The target is the ribonuclease VapC from Gammaproteobacteria, and the binder is a nanobody of 116 residues. The site is a mostly helical surface, flanked by short loop segments, that mixes hydrophobic and acidic side chains.

Target sequence: MILLDTHAWVRWLHPEISGKLPERLRSWLEAVDEPLAVSVISALEVAQLVKKGTLTLPLSLPDWFDAALTESAIECLALTPGLLHASTLLPDIHKDPADRIIIATAQARNARLVTVDETIQTYPDLRTVWSL

Starting binder sequence: EVQLVESGGGQVETGGSLRLSCQASGSIASILMVAWFRQRPGKEREFVATIFNSPGRTTYGSSVKGRFTISRDNAKSTVYLQMNSLKPEDTAVYYCYAMSRGGSSWGQGTQVTVSS

This is the structural model for those sequences.
């Protein structure tokens, strides 16, 4: 399983808005024969960015979610109380609750996490992808 | 990549009809949805209509609902916007947009002018 962080998910779909992914990473994502997923917490982060005006999307948010999840065949992973608890037990390397939930999700699913964040990349028991 | 080419714009009188076409080429298998936007003089670009890859799902802007119809011909890799009961406020440059895995694309636009 390949888990996209919120930033990688938006950049892959909207390089014109959020900047391009590195070319080798983009080509690798197009070619992988593994399920692609995001956490539902990434949907919350996108909604918050749109509300703040820091992210402007060309579609209404409901239509964007349909395109970015259902039509793109990206699985939207639900939260559980056990997963949320696990996120609080992570080392205090990264403070953001949403990023901690994404990290815990990747660990629980034995997924590779696509992230540019060098702080997240230092977590134990976490496989990350950025520099191919 | 996906390239989009719009056509079918022109001049028409109030109450008339036009059909816009958006032909897609390149990596068309990666397209997730196609939409029409318009930019009226002195205004920001605004949403008109969307057609999703999933069967039968379309959405419309409130100002065009009931007058405009978006449709698709997969054999021609073409999306249509049928515009009926045109009004002077429909005068705009109409842009085709495709959201795709790995990126998004805009067409160059086609002018629609609705005279009184």
């Amino acid at each position: 399983m390949i888990l996209l962080d919120t930033h990688a998910w938006v950049r892959w779909l909207h390089p014109e808005i959020s900047g391009k992914l590195p070319e080798r990473l983009r080509s690798w994502l197009e070619a992988v024969d593994e399920p692609l997923a995001v956490s539902v917490i990434s949907a919350l982060e996108v909604a918050q960015l749109v509300k703040k005006g820091t992210l402007t999307l060309p579609l209404s948010l409901p239509d964007w979610f349909d395109a970015a999840l259902t039509e793109s065949a990206i699985e939207c992973l639900a939260l559980t109380p056990g997963l949320l608890h696990a996120s609080t037990l992570l080392p205090d390397i990264h403070k953001d609750p949403a990023d901690r939930i994404i990290i815990a999700t990747a660990q629980a699913r034995n997924a590779r996490l696509v992230t540019v964040d060098e702080t997240i990349q230092t977590y134990p028991d976490l496989r990350t992808v950025w520099s191919l | 990549e996906v390239q989009l080419v719009e056509s079918g714009g022109g001049q028409v009188e109030t109450g008339g009809s036009l059909r816009l076409s958006c032909q897609a080429s390149g990596s068309i298998a990666s397209i997730l949805m196609v939409a029409w936007f318009r930019q009226r003089p002195g205004k920001e670009r605004e949403f008109v209509a969307t057609i999703f890859n999933s069967p039968g799902r379309t959405t419309y802007g409130s100002s065009v609902k009931g007058r405009f119809t978006i449709s698709r011909d997969n054999a021609k890799s073409t999306v249509y916007l049928q515009m009926n009961s045109l009004k002077p406020e429909d005068t705009a440059v109409y842009y085709c947009y495709a959201m795709s895995r790995g990126g998004s694309s805009w067409g160059q636009g086609t002018q629609v002018t609705v005279s009184s």

All structures and outcomes here are computed, not measured, and real binding may differ. Residues are numbered sequentially along each chain, without an antibody scheme.

The first candidate combines F52I, R101D and G102S. In the starting binder, F52 in CDR2 lies against target D63, D66, A67 and E71. In CDR3, R101 contacts target W12 and S72, hydrogen bonding to the S72 backbone, while G102 only grazes the target. This variant is predicted to engage the target far less strongly than the start, which is retained. It has no reliable modelled pose, so contacts cannot explain the loss or assign it to one edit.

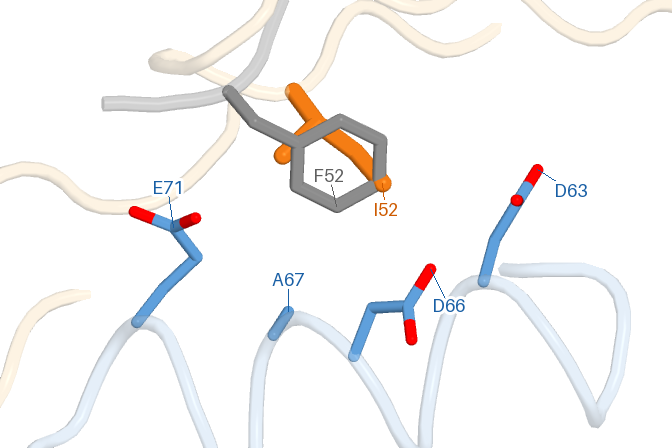
F52I beside target D63, D66, A67 and E71, with the old side chain gray, the new one orange and target residues blue. Here and below, any dashes link polar atoms that lie close in one sampled model; the text counts only contacts that most of the models share.

Consider R101L, which replaces the same arginine at target W12 and S72. It is expected to improve binding and is carried forward. L101 keeps the W12 contact but gives up S72, and binder L32 gains target A67. A nonpolar side chain probably suits the tryptophan ring well enough to outweigh the lost hydrogen bond.

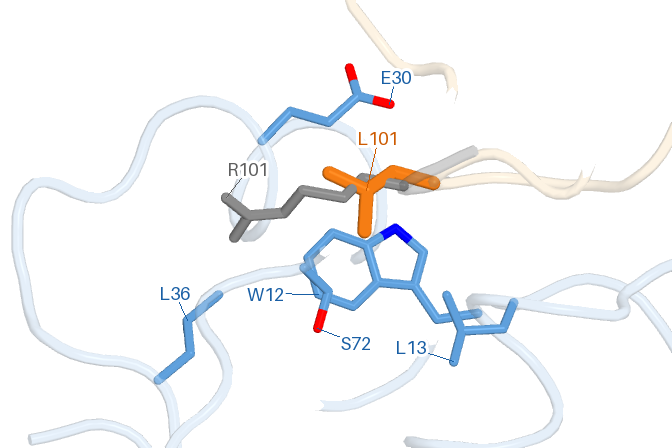
R101L with target W12, L13, E30, L36 and S72.

P55R changes a CDR2 proline that has no stable contact with the target. The mutant is predicted to bind more avidly than the best design so far, and the edit is kept. R55 has no stable contact in this model either, so the contacts leave the gain unexplained. Attraction to the acidic surface or a freer loop backbone might contribute.

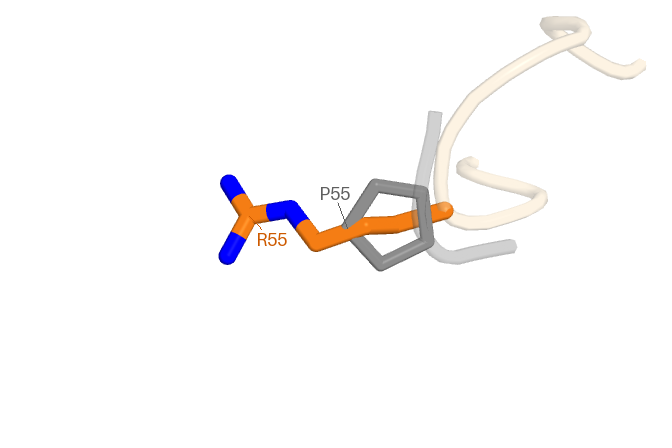
P55R, with no target residue close enough to be drawn.

S54K replaces a CDR2 serine that hydrogen bonds to target E71 through both backbone and side chain. The variant is computed to engage the target about as strongly as the best design so far and is not adopted. K54 keeps the backbone bond, rests against E71 and bonds to its backbone, while binder R55 gains a backbone bond to E71. The new interactions appear only to compensate for the old one.

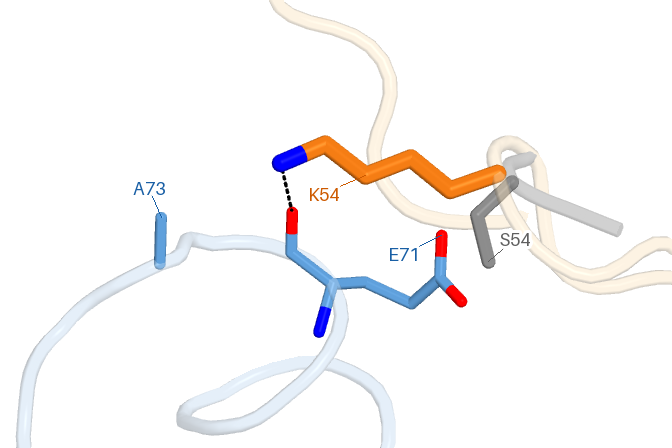
S54K with target E71 and A73.

Consider G102W, at a CDR3 glycine whose backbone now hydrogen bonds to that of target W12. Predicted binding worsens sharply, and glycine stays. The tryptophan reaches target W12, R26, L29 and E30, but the backbone bond disappears. The loop may need a small or flexible residue to approach W12 closely, and added contact surface is apparently no substitute.

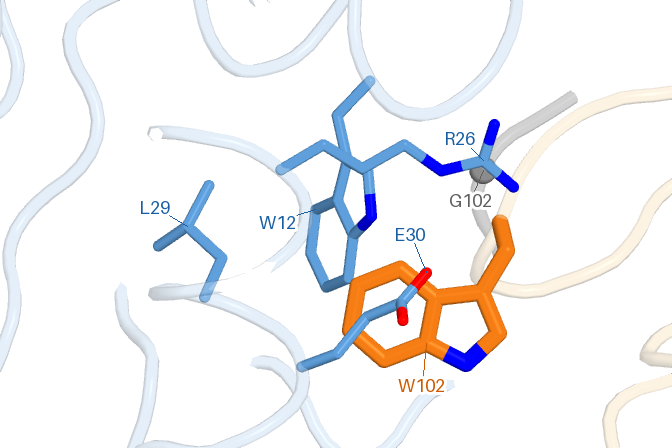
G102W with target W12, R26, L29 and E30.

The next candidate carries Y97I, L101I and S104R, all in CDR3. Y97 rests on target P58, L101 contacts target W12, and S104 hydrogen bonds to target E16. The mutant is expected to bind far less avidly than the best design so far and is discarded. Its placement on the target is too uncertain to reveal new contacts or show which edit is responsible.

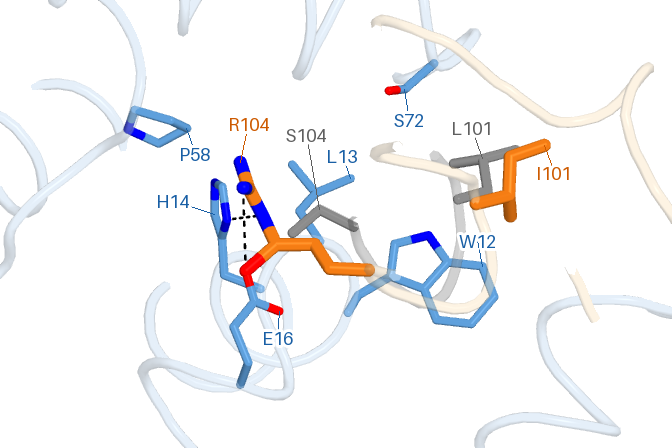
S104R and L101I with target W12, L13, H14, E16, P58 and S72.

F52M replaces the aromatic ring lying against target D63, D66, A67 and E71. This variant is predicted to engage the target more strongly, so the edit joins R101L and P55R. M52 touches the same residues. Binder M33 gains target A67, and binder R55 gains contact with target T70 and a backbone bond to E71. The flexible methionine may let its neighbours settle closer to the helix.

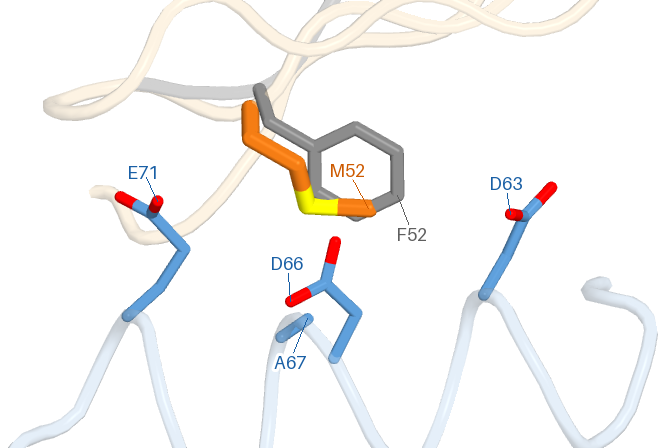
F52M with target D63, D66, A67 and E71.

Consider L101D, which puts a carboxylate in place of the leucine on target W12. It worsens computed binding, and leucine is retained. D101 contacts target S72 and I74 instead, with hydrogen bonds to S72 and the A73 backbone. Binder G102 trades its backbone bond with target W12 for one with R26, and binder N53 loses its bond to target E71. The new polar contacts seem a poor exchange for the hold on W12.

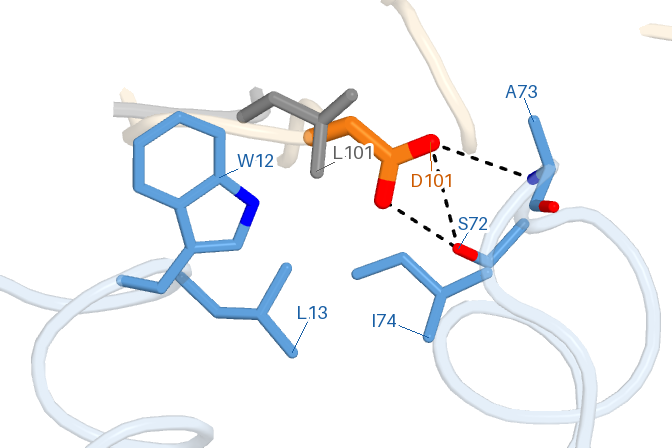
L101D with target W12, L13, S72, A73 and I74.

M52F, N53I and R55T alter CDR2 together. M52 lies along the target helix from D63 to E71, and the N53 backbone bonds to E71. R55 by now forms salt bridges with target D66 and E71 and touches T70. The mutant is predicted to bind less avidly than the best design so far and is dropped. F52 keeps the methionine's partners, I53 only brushes E71, and T55 hydrogen bonds to E71 without any salt bridge. Binder M33 loses target A67, and binder S54 loses its side-chain bond to E71. Undoing F52M and removing the positive charge are both plausible causes.

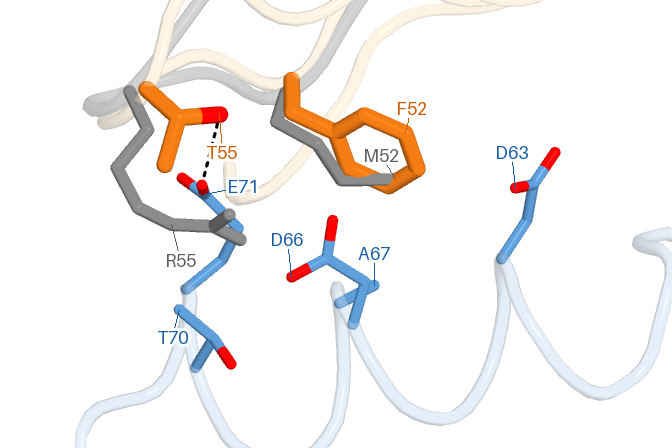
M52F and R55T with target D63, D66, A67, T70 and E71.

S54K recurs, now alongside M52, with the serine still bonded to target E71 through backbone and side chain. The variant is expected to engage the target about as strongly as the best design so far, which stands. K54 retains only the backbone bond, suggesting that the serine hydroxyl is dispensable.

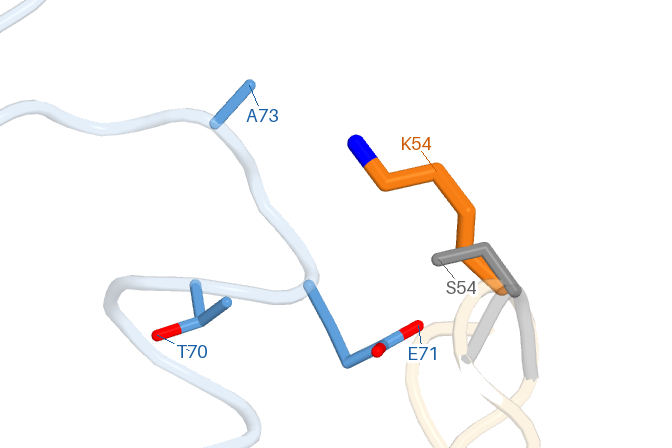
S54K with target T70, E71 and A73.

Consider L32I, at a CDR1 leucine seated against target A67, E71 and S72. It greatly worsens predicted binding and is rejected. I32 touches the same residues and binder F47 gains target L59, but binder M33 loses A67 and binder N53 loses its bond to E71. Isoleucine branches closer to the backbone than leucine, which may disturb the fit of the surrounding loops.

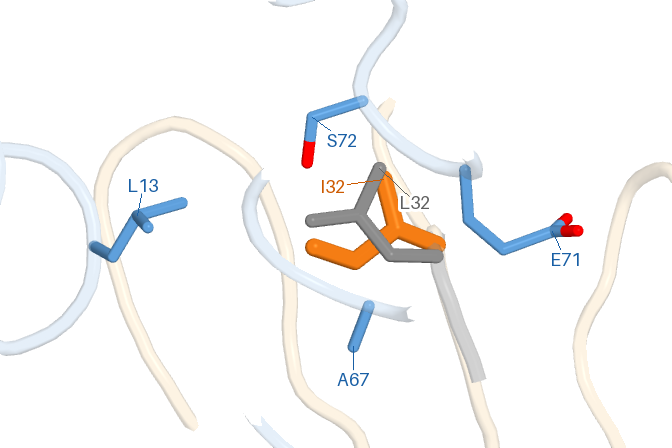
L32I with target L13, A67, E71 and S72.

T50E, S54D and Y97F come together. In CDR2, T50 grazes target D63 and S54 bonds to target E71, while Y97 in CDR3 rests on target P58. The mutant is computed to bind less avidly than the best design so far and is not kept. F97 contacts target P58 and L59, but E50 and D54 place negative charges beside D63 and E71, respectively. Binder M52 and T59 lose their contact and hydrogen bond with D63, and N53 loses its bond to E71. Charge repulsion is the likely cause, although no edit is isolated.

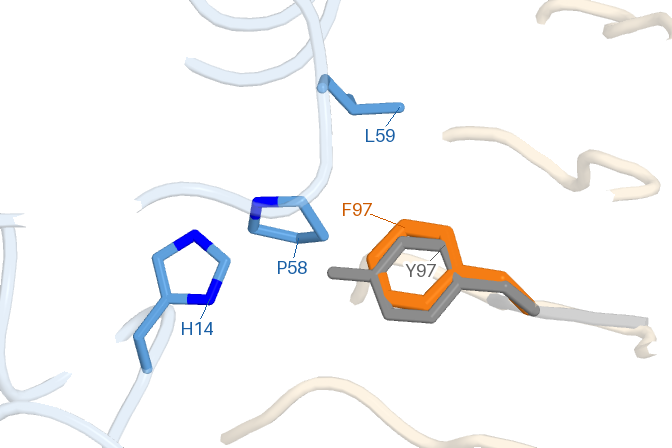
Y97F with target H14, P58 and L59.

Another candidate combines M52F, R55D and L101R. M52 lies on the target's acidic helix, R55 pairs with target D66 and E71, and L101 contacts target W12. This variant is predicted to engage the target far less strongly than the best design so far and is set aside. F52 keeps the same partners, D55 sits near the like charge of E71, and R101 contacts target S72 instead of W12. Binder L32 and M33 both lose target A67. Reverting two favorable edits probably compounds the cost of the charge reversal.

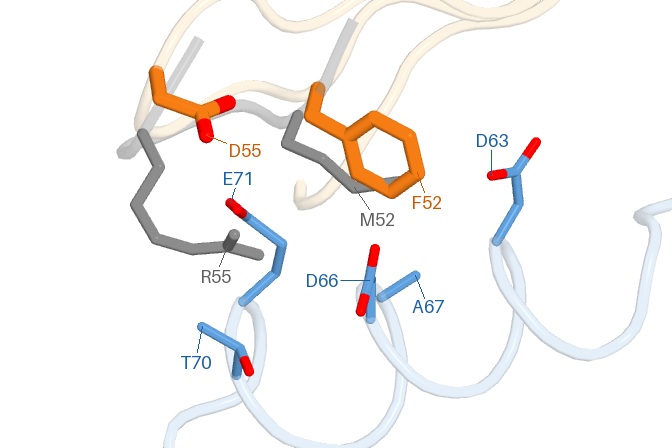
M52F and R55D with target D63, D66, A67, T70 and E71.

Consider L32N, which substitutes a polar amide for the leucine against target A67, E71 and S72. Modelled binding falls steeply, and leucine remains. N32 hydrogen bonds to S72 and the A67 backbone, and binder L101 gains target L13 and S72, but binder R55 loses its salt bridges. Together with L32I, this suggests that the position depends on leucine's particular shape and perhaps also its nonpolar character.

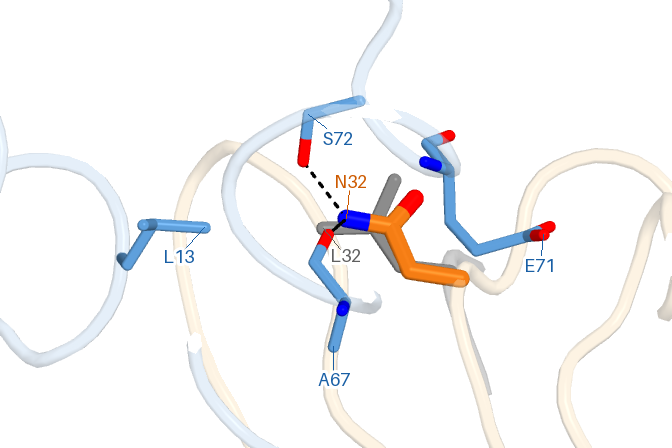
L32N with target L13, A67, E71 and S72.

S104T adds a methyl group to a CDR3 serine that now only skims target L13, H14 and E16. The mutant is expected to bind much as the best design so far does and is not adopted. T104 is equally peripheral. Binder M99 loses target H14 and binder G103 loses its backbone bond to target W12, apparently at little cost.

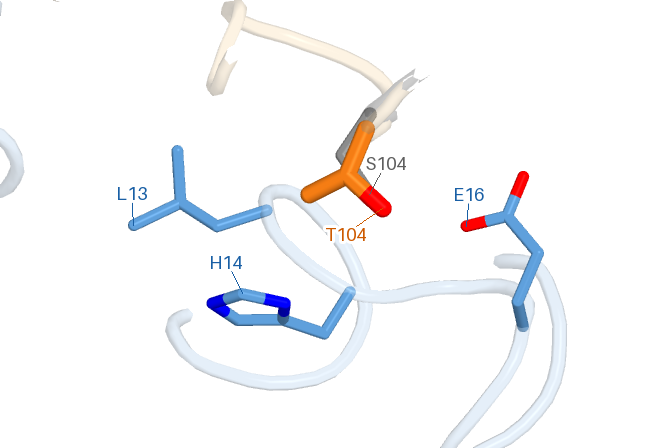
S104T with target L13, H14 and E16.

M33A is then combined with S54K and S104T. M33 in CDR1 contacts target L59 and A67, S54 bonds to target E71, and S104 skims target L13, H14 and E16. The variant is predicted to engage the target more strongly than the best design so far, and all three edits are kept. A33 makes little contact, K54 keeps the backbone bond, and T104 sits against H14 and E16, hydrogen bonding to the latter. Binder T50 and Y97 gain target D63 and L59, respectively, while the losses at M99 and G103 recur. The other two edits each have little effect alone, which points to M33A, perhaps by making room for a closer fit, but the gain may require the combination.

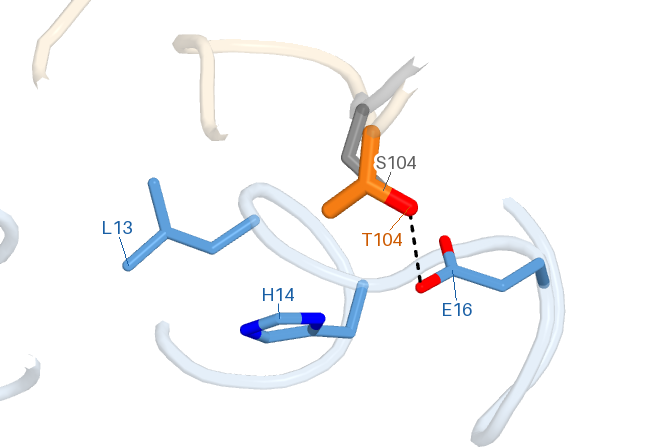
S104T in the combined candidate, with target L13, H14 and E16.

This candidate is the best overall. It carries M33A, F52M, S54K, P55R, R101L and S104T, has a confidently modelled interface, and is predicted to bind far better than the start.

Final binder sequence: EVQLVESGGGQVETGGSLRLSCQASGSIASILAVAWFRQRPGKEREFVATIMNKRGRTTYGSSVKGRFTISRDNAKSTVYLQMNSLKPEDTAVYYCYAMSLGGTSWGQGTQVTVSS

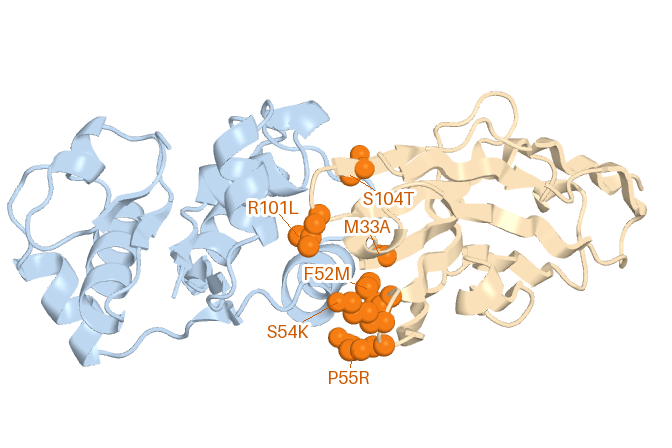
The final complex, with the target pale blue, the binder pale orange and side chains that differ from the start as orange spheres.

Against the target's acidic helix, the predictions favor positive charge beside well-fitted nonpolar side chains. Binder R55 and R57 between them form salt bridges with target D63, D66 and E71, supported by hydrogen bonds from binder T59 and the K54 backbone. Leucine is preferred at binder position 32 and methionine over phenylalanine at 52, while alanine at 33 is favored in company with K54 and T104.

Elsewhere, the predictions favor hydrophobic cover. Binder F37, Y97 and W106 meet the target loop at P58 and L59, and binder M99 lies against target L13, W64, A67 and A68. Target W12 is best served by leucine at binder position 101 and a backbone bond from glycine at 102, with binder T104 bonding to target E16 nearby. The predictions disfavor acidic residues facing the acidic helix or at position 101, a bulky residue at 102, and even a conservative replacement of L32.